# An antibody Fv against a phage VRR-NUC domain protein

The binder covers a surface built around a helix near the N-terminus of the target, a VRR-NUC domain containing protein from an uncultured Caudovirales phage. This surface takes in the tail leading into the helix and a neighboring patch of strand and loop.

Target sequence: MIPISEAAFLQQVKALAYIHGWAFHHASPTQTAKGRWLTSGAPGFPDLVMAHPERGVIMAELKTTKGKTTAAQDGWMRALAPHVECYLWRPEDLTDIERRLSQC

Starting antibody: VH: EVKLEESGGGLVQPGGSMKLSCVASGFTDDDYIMNWVRQSPEKGLEWVAEIDPNDPDGVTYYAESVKGRFTISSDKSKRSVYLQMNNLRAEDTGIYFCSLLILPDLYWGQGTLVTVSS VL: QAVVTQESALTTSPGETVTLTCRSSTGAIRLGHLLNWVQEKPDHLFTGLIGGAIVRRPGVPARFSGSLIGDKAALTITGAQTDDEAIYFCALVGNSGLVFGGGTKLTVL

Predicted structure:
């Protein structure tokens, strides 16, 4: 069995957010004309921010089933968790993700 | 309007090589997945390969039937995806479609015919 | 790997309501599986109808609707027309890439 790609998992999460009316922001790397990859913002900041007028604000980092977080990601999650609903989501969480995005 | 245009198909002998191209336009979302899908009378629709053009790590995924023989690649600046097919076999014969997954929708091109025959 | 099962063929008449189904061997089809319904007409012309199991694509006639019923996904054509005669595939996001059903040949007589 080939594990689900992080890109495919992002598509699943983004589609659920779309269907349930969430504003959705995903920070994507960009590529320069010379082929170098750039990211904006602080290293380790969560890739996803979602907001719904009645259901809240969520920040999330997506990983494959076996993907690892970096120290920068862990640091951001620790700083954010007391103040905002913040998740590390993996493909096995998909049912829980769907439940959360559909709830008021 | 999302548009996908495949090219590069044709007749090739077993053991030969061929490169397919697909140009995608009509969308602004950076969260998309490019796929190659093929259709044959014997197997119906079969997913072949996947790439996220925005993945800096360049991770690609392949169906088991083509792994080690086919290579998917992309050129984000041209909104293009390619399929390099090596060591072609008769069972690789089919119509190859470029497909684009942008939520919640799957978009299709017109297909390009690949025939592997002597 | 998931096996996606569809009826091999269905026959209907103009004006009738017909429902095509799609079932996954791995369990109930949910919204997060991103099920798509795709129409194939001659010669190998594929047109997307429904995405995310329930979202009709812009420009697709209102007679086409997608739903989740029990463990299955369903495509319902309310008031079938003769030019709806086609092969209909469902596709979902599997472990890696897309998993397709075998297709349902719909005949409208």
């Amino acid at each position: 069995m080939i594990p689900i790609s992080e890109a495919a998992f992002l598509q699943q999460v983004k589609a659920l957010a779309y269907i349930h009316g969430w504003a959705f922001h995903h920070a994507s790397p960009t590529q320069t004309a010379k082929g170098r990859w750039l990211t904006s913002g602080a290293p380790g900041f969560p890739d996803l921010v979602m907001a719904h007028p009645e259901r809240g604000v969520i920040m999330a980092e997506l990983k494959t089933t076996k993907g690892k977080t970096t120290a920068a990601q862990d640091g951001w999650m620790r700083a954010l968790a007391p103040h905002v609903e913040c998740y590390l989501w993996r493909p096995e969480d998909l049912t829980d993700i769907e439940r959360r995005l559909s709830q008021c | 309007e999302v548009k996908l245009e495949e090219s590069g198909g044709g007749l090739v002998q077993p053991g030969g090589s061929m490169k397919l191209s697909c140009v995608a336009s009509g969308f602004t979302d950076d969260d998309y997945i490019m796929n190659w899908v093929r259709q044959s009378p014997e197997k119906g629709l079969e997913w072949v390969a996947e790439i996220d053009p925005n993945d800096p790590d360049g991770v690609t995924y392949y169906a088991e039937s083509v792994k080690g023989r086919f290579t998917i690649s992309s050129d984000k600046s041209k909104r293009s995806v390619y399929l390099q097919m090596n060591n072609l076999r008769a069972e690789d014969t089919g119509i190859y479609f470029c497909s684009l997954l942008i939520l919640p929708d799957l978009y299709w091109g017109q297909g390009t015919l690949v025939t592997v025959s002597s | 790997q998931a096996v996606v099962t569809q009826e091999s063929a269905l026959t209907t008449s103009p004006g009738e309501t017909v429902t095509l189904t799609c079932r996954s061997s791995t369990g109930a089809i949910r919204l997060g599986h991103l099920l798509n319904w795709v129409q194939e007409k001659p010669d190998h012309l594929f047109t997307g109808l429904i995405g995310g199991a329930i979202v009709r694509r812009p420009g697709v006639p209102a007679r086409f609707s997608g739903s989740l019923i029990g463990d299955k996904a369903a495509l319902t054509i309310t008031g079938a027309q003769t030019d709806d005669e086609a092969i209909y595939f469902c596709a979902l996001v599997g472990n890696s890439g897309l998993v397709f059903g075998g297709g349902t040949k719909l005949t409208v007589l």

Residues are numbered sequentially along each chain, not by an antibody scheme. All structures here are computer models, and every effect on binding is a prediction drawn from them, not a measurement.

At the start, heavy-chain Asp29 and Asp31 form salt bridges with target Lys14, nonpolar residues from both chains lie along the helix, and CDR-L3 meets the tail. Each round is compared with the working design, the best so far, which is initially the starting antibody.

## The light-chain loops and their heavy-chain neighbors

In round 1, light-chain Leu35 to Pro is expected to give a weaker binder. Leu35 has no consistent contact with the target, yet the variant cannot be placed reliably. Proline removes a backbone NH and restricts the chain, so it may disturb the adjacent light-chain Leu34, which lies against the helix.

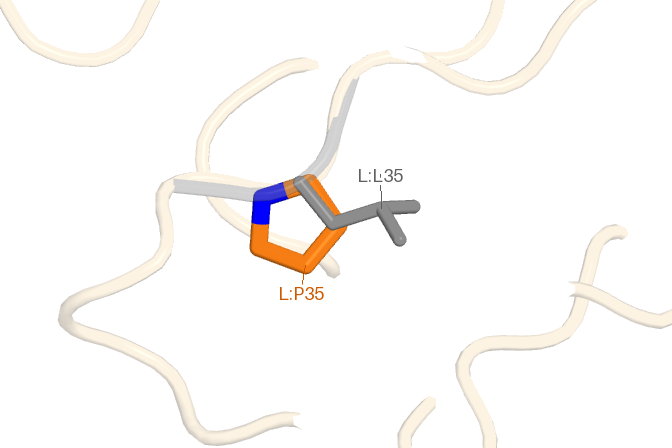
Light-chain Leu35 to Pro, with the old side chain gray and the new one orange; target residues, blue in these close-ups, are too distant to appear here. Throughout, dashed lines are the polar contacts of just the one model drawn; a bond that most other predictions lack is treated as absent in the text.

Round 2 pairs light-chain Arg30 to Ser with light-chain Asn95 to Trp, and predicted affinity falls. Arg30 only grazes target Thr95 and Glu98, while Asn95 makes a backbone-to-backbone hydrogen bond with target Ile4. No dependable model of the complex emerges. A bulky indole might crowd the tail, but the mutations cannot be judged separately.

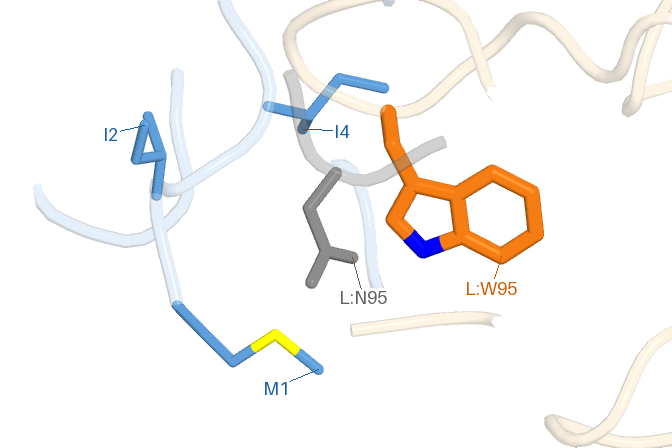
Light-chain Asn95 to Trp, laid onto the earlier pose, beside target Met1, Ile2 and Ile4.

Heavy-chain Asn54 to Gly and light-chain Leu31 to Pro, in round 3, together underperform in silico. Asn54 brushes target Pro29 and Trp37, and Leu31 makes a hydrophobic contact with target Ile19. The variant's placement is uncertain. Glycine may loosen one loop while proline distorts the other.

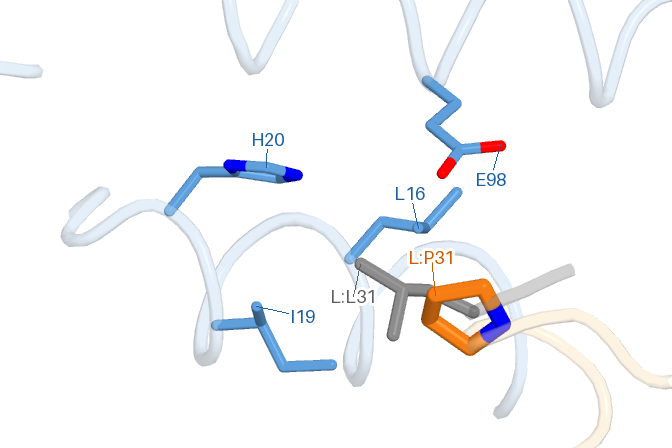
Light-chain Leu31 to Pro, with target Leu16, Ile19, His20 and Glu98.

Round 4 combines heavy-chain Ile33 to Leu with light-chain Asn95 to Asp, and the predicted effect is negative. Ile33 rests against target Ala7, Ala8 and Gln11, and Asn95 holds the tail through its backbone. Both swaps preserve size, but one moves a branch point and the other adds charge. Without a trustworthy pose, the cause is unresolved, and the starting antibody remains the working design.

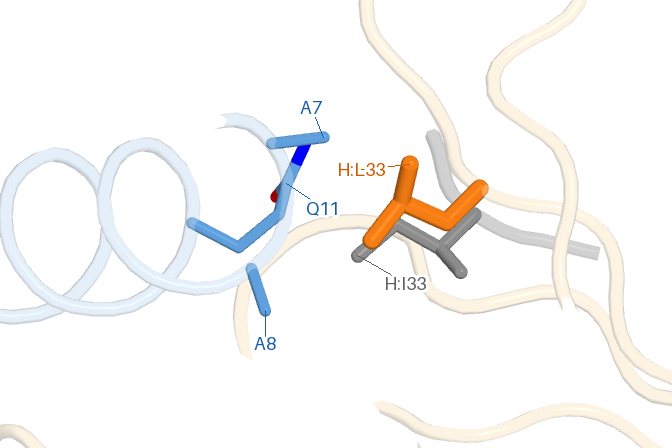
Heavy-chain Ile33 to Leu, with target Ala7, Ala8 and Gln11.

## Along the target helix

In round 5, heavy-chain Asp52 to Tyr and light-chain Val93 to Tyr are predicted to stabilize the complex. Tyr52 keeps the contact that Asp52 had with target Ala7. Tyr93 retains valine's contact with target Ile4, reaches Ala8, and hydrogen bonds to Gln12 through its own backbone. Aromatic rings plausibly cover these small nonpolar alanines better, although neither mutation can take the credit alone.

Some contacts disappear: heavy-chain Asp31 leaves target Leu10, heavy-chain Tyr61 leaves target Ile2, and heavy-chain Leu103 loses its backbone hydrogen bond to target Gln11. Both tyrosines enter the working design.

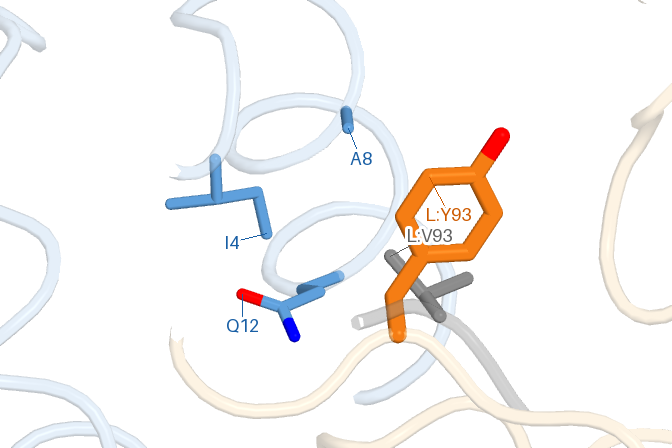
Light-chain Val93 to Tyr, with target Ile4, Ala8 and Gln12.

With light-chain Gly32 to Leu in round 6, predicted affinity falls sharply. The glycine backbone hydrogen bonds to target Gln12, and the leucine variant has no convincing bound arrangement. Glycine allows a close approach and backbone angles that other residues find costly, and either property could matter here.

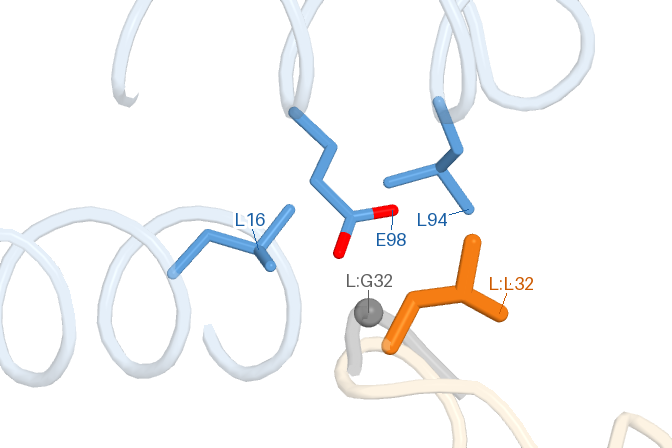
Light-chain Gly32 to Leu, with target Leu16, Leu94 and Glu98.

Round 7 brings heavy-chain Asp31 to Thr and light-chain Ile54 to Leu, and the pair is expected to make a weaker binder. Asp31 has a salt bridge with target Lys14, a hydrogen bond to His26 and a backbone hydrogen bond to Gln11. The variant adopts a different pose, in which Thr31 touches target Ile19 and hydrogen bonds to its backbone. Light-chain position 54 has no persistent contact in either form, so losing the acidic anchor is the likelier explanation.

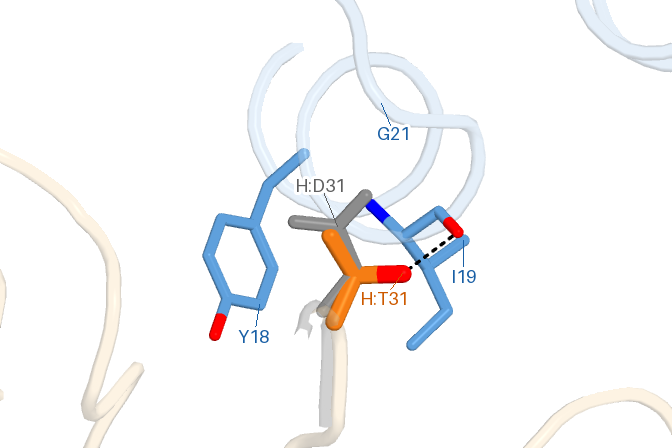
Heavy-chain Asp31 to Thr, with the old binder laid onto the new pose, near target Tyr18, Ile19 and Gly21.

Heavy-chain Asp31 to Asn with light-chain Gly32 to Arg, in round 8, is predicted to destabilize the complex severely. Asparagine cannot form the salt bridge with target Lys14, and arginine puts a long side chain where glycine approaches target Gln12. The modelling settles on no clear pose. Since replacing Gly32 alone was so costly, this result says little about Asn31 itself.

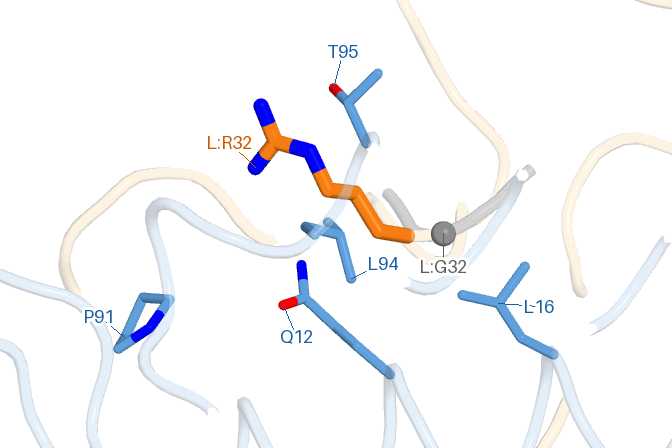
Light-chain Gly32 to Arg, laid onto the earlier pose, among target Gln12, Leu16, Pro91, Leu94 and Thr95.

## The N-terminal tail and the patch around target Trp37

Round 9 tries heavy-chain Asp55 to Glu and light-chain Ser96 to Thr, with a strongly negative predicted effect. Asp55 only skims target Trp37, and Ser96 lightly touches the tail from Met1 to Ile4. The variant cannot be docked with confidence. Such faint contacts do not explain so large a loss.

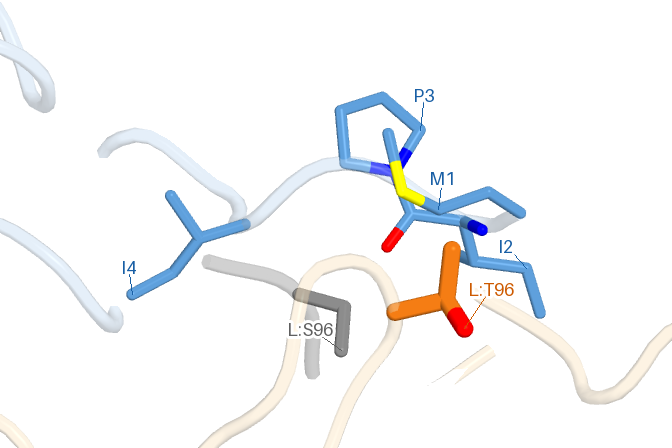
Light-chain Ser96 to Thr, laid onto the earlier pose, beside target Met1, Ile2, Pro3 and Ile4.

In round 10, light-chain Gly97 to Ala outperforms the working design in silico. Alanine preserves the backbone-to-backbone hydrogen bond with target Ile2 and adds a nonpolar contact with that residue. Heavy-chain Glu64 also comes against target Ile2, while light-chain Tyr93 loses its hydrogen bond to target Gln12. The methyl group probably fills a small space beside the isoleucine and may steady the loop. Ala97 is carried forward.

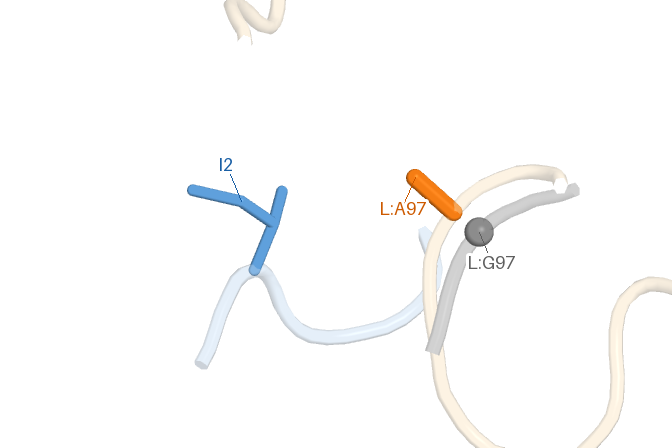
Light-chain Gly97 to Ala, beside target Ile2.

Round 11 changes heavy-chain Asp55 to Ser and heavy-chain Pro56 to Leu, and a much weaker binder is expected. Asp55 is marginal to the interface, but Pro56 sits against target Pro29 and Trp37. No reliable pose is found. Proline rings fit well against aromatic side chains and stiffen turns, so both roles may be lost, though the serine could also contribute.

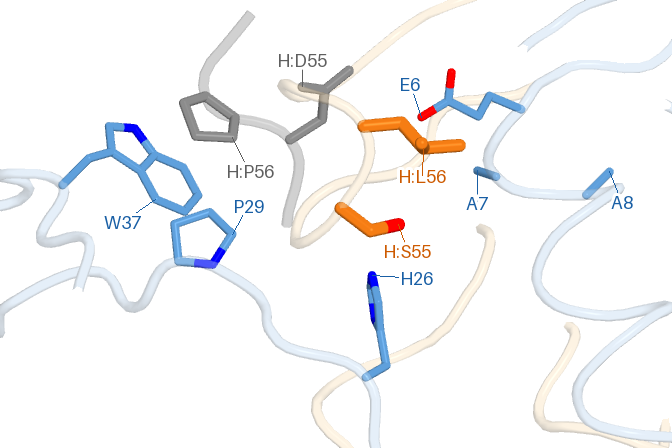
Heavy-chain Pro56 to Leu and Asp55 to Ser, laid onto the earlier pose, with target residues including His26, Pro29 and Trp37.

Predicted affinity drops steeply in round 12, with heavy-chain Asn54 to Asp and light-chain Tyr93 to Glu. Asn54 lies at the fringe of target Ser28, Pro29 and Trp37, whereas Tyr93 covers target Ile4 and Ala8. The complex is left poorly defined. Placing a carboxylate against that nonpolar pair would cost it its water, which is one plausible cause.

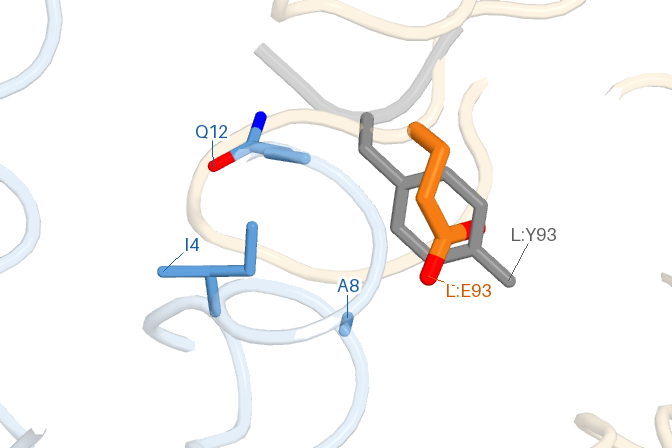
Light-chain Tyr93 to Glu, laid onto the earlier pose, with target Ile4, Ala8 and Gln12.

## CDR-L1, CDR-H1 and the helical surface

Round 13 makes one mutation, light-chain Arg30 to Thr, and predicted affinity is essentially unchanged. Arginine leans against target Glu98, and threonine hydrogen bonds to it instead. Light-chain Tyr93 regains its bond to target Gln12. A positive charge seems unnecessary at this edge, and the working design keeps Arg30.

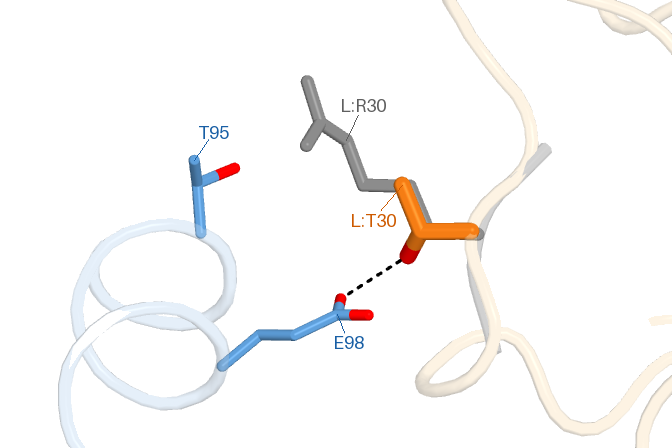
Light-chain Arg30 to Thr, with target Thr95 and Glu98.

Heavy-chain Ile33 to Leu, alone in round 14, has a roughly neutral predicted effect. Leucine keeps target Ala8 but gives up Ala7 and Gln11. Light-chain Tyr93 trades its contact with target Ile4 for the bond to Gln12, and light-chain Asn95 reaches target Met1. The changes appear to cancel, and the mutation is not kept. This casts suspicion on light-chain Asp95 in round 4, although the background differed.

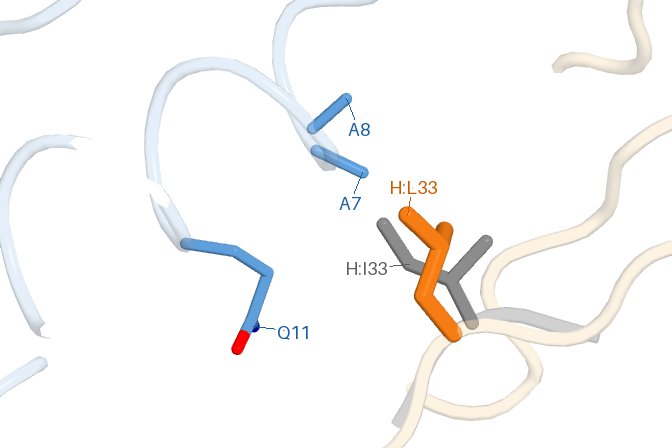
Heavy-chain Ile33 to Leu, with target Ala7, Ala8 and Gln11.

In round 15, light-chain Leu34 to Ile and light-chain Tyr93 to Asp underperform by a wide margin in silico. Leu34 lies across target Gln11 and Gln12, and Tyr93 over Ile4 and Ala8. The variant yields no credible pose. An acid again faces nonpolar surface, but isoleucine's branching near the backbone could also spoil the fit.

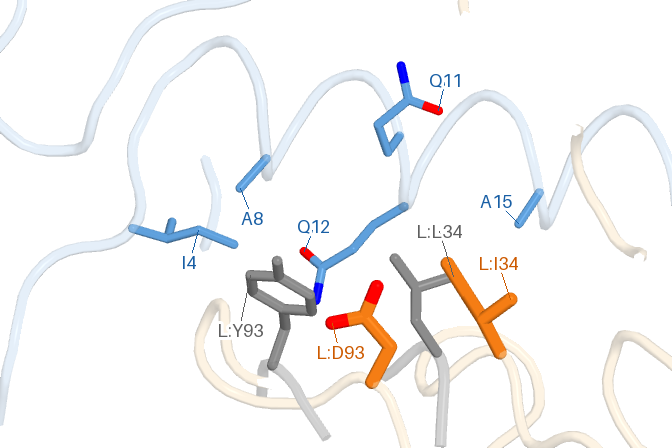
Light-chain Leu34 to Ile and Tyr93 to Asp, with target Ile4, Ala8, Gln11, Gln12 and Ala15.

Round 16 joins heavy-chain Asp31 to Leu with light-chain Ser96 to Gln, which is predicted to destabilize the complex. Leu31 nestles against target Leu10 and Gln11 but loses aspartate's hydrogen bond to Gln11 and salt bridge with Lys14. Gln96 contacts target Met1, where serine only grazed the tail, and light-chain Tyr93 recovers its bond to target Gln12. The new contacts apparently fail to repay the lost polar ones.

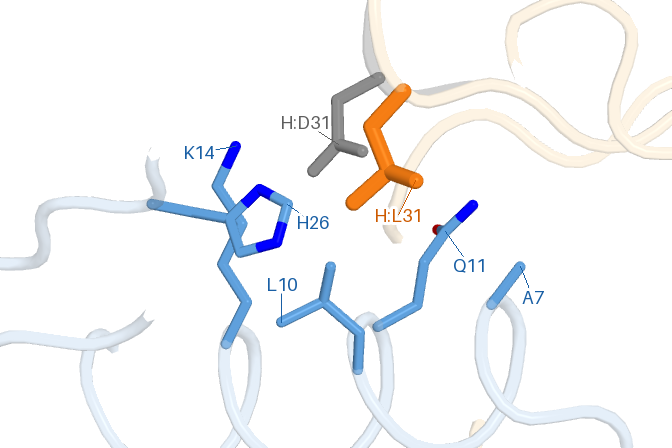
Heavy-chain Asp31 to Leu, with target Ala7, Leu10, Gln11, Lys14 and His26.

For heavy-chain Asp29 to Leu and light-chain Tyr93 to Pro, in round 17, the predicted effect is heavily negative. The first removes a salt bridge with target Lys14. The second removes the ring covering target Ile4 and Ala8 and constrains the CDR-L3 backbone. Either could account for the lack of a well-defined pose.

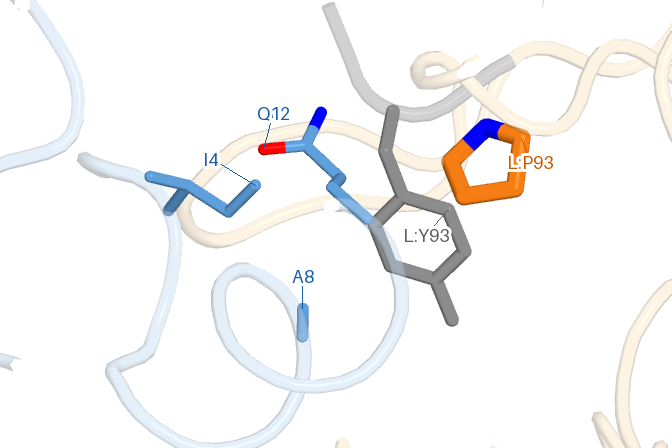
Light-chain Tyr93 to Pro, laid onto the earlier pose, with target Ile4, Ala8 and Gln12.

Round 18 combines heavy-chain Tyr32 to Val with heavy-chain Ile33 to Leu, and predicted affinity rises. Neither Tyr32 nor Val32 holds a lasting contact with the target. Leu33 touches target Ala8 and Gln11 but not Ala7, and heavy-chain Tyr52 extends to target Leu10. As in round 14, light-chain Tyr93 swaps target Ile4 for the Gln12 bond, and light-chain Asn95 meets target Met1.

Because Leu33 alone was neutral in the same background, the gain appears to need Val32, perhaps because it changes how CDR-H1 sits. Whether valine would help without the leucine is untested. Both mutations are kept.

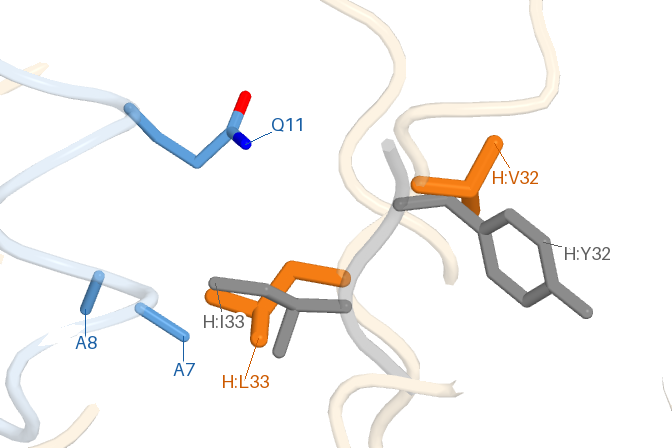
Heavy-chain Ile33 to Leu and Tyr32 to Val, with target Ala7, Ala8 and Gln11.

## The assembled interface

The round 18 design is the best overall. It carries heavy-chain Val32, Leu33 and Tyr52 and light-chain Tyr93 and Ala97. Its interface is modelled with confidence, and it is expected to be a much stronger binder than the starting antibody.

Final antibody: VH: EVKLEESGGGLVQPGGSMKLSCVASGFTDDDVLMNWVRQSPEKGLEWVAEIYPNDPDGVTYYAESVKGRFTISSDKSKRSVYLQMNNLRAEDTGIYFCSLLILPDLYWGQGTLVTVSS VL: QAVVTQESALTTSPGETVTLTCRSSTGAIRLGHLLNWVQEKPDHLFTGLIGGAIVRRPGVPARFSGSLIGDKAALTITGAQTDDEAIYFCALYGNSALVFGGGTKLTVL

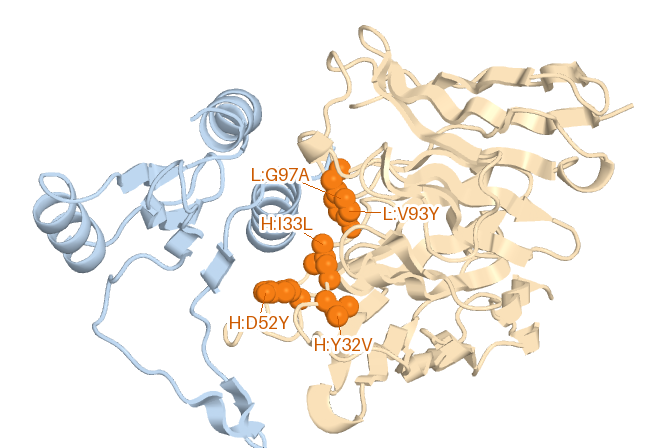
The whole final complex, with the target pale blue, the binder pale orange and the side chains that differ from the start as orange spheres.

## What this target wants from a binder

Along the helix, the predictions favor nonpolar or aromatic cover. Heavy-chain Tyr52 lies over target Ala7 and Leu10, and light-chain Tyr93 over target Ala8. Leucines at heavy-chain 33, 101 and 103 and light-chain 34 surround target Gln11, and light-chain Leu31 meets target Ile19. For target Lys14, the models favor aspartates at heavy-chain 29 and 31, although these were only replaced alongside other mutations.

The tail is held by backbone hydrogen bonds from light-chain Asn95 and Ala97, with alanine preferred to glycine beside target Ile2, and by a hydrogen bond from heavy-chain Glu50 to target Ser5. Heavy-chain Pro56 covers target Pro29 and Trp37.

The clearest things to avoid are a bulky side chain at light-chain Gly32 and proline at light-chain 35. Paired mutations also argue against an acid or proline at light-chain 93, and against disturbing heavy-chain 54 to 56. Residues outside the contact surface deserve attention too, since changes there shift predicted affinity in both directions.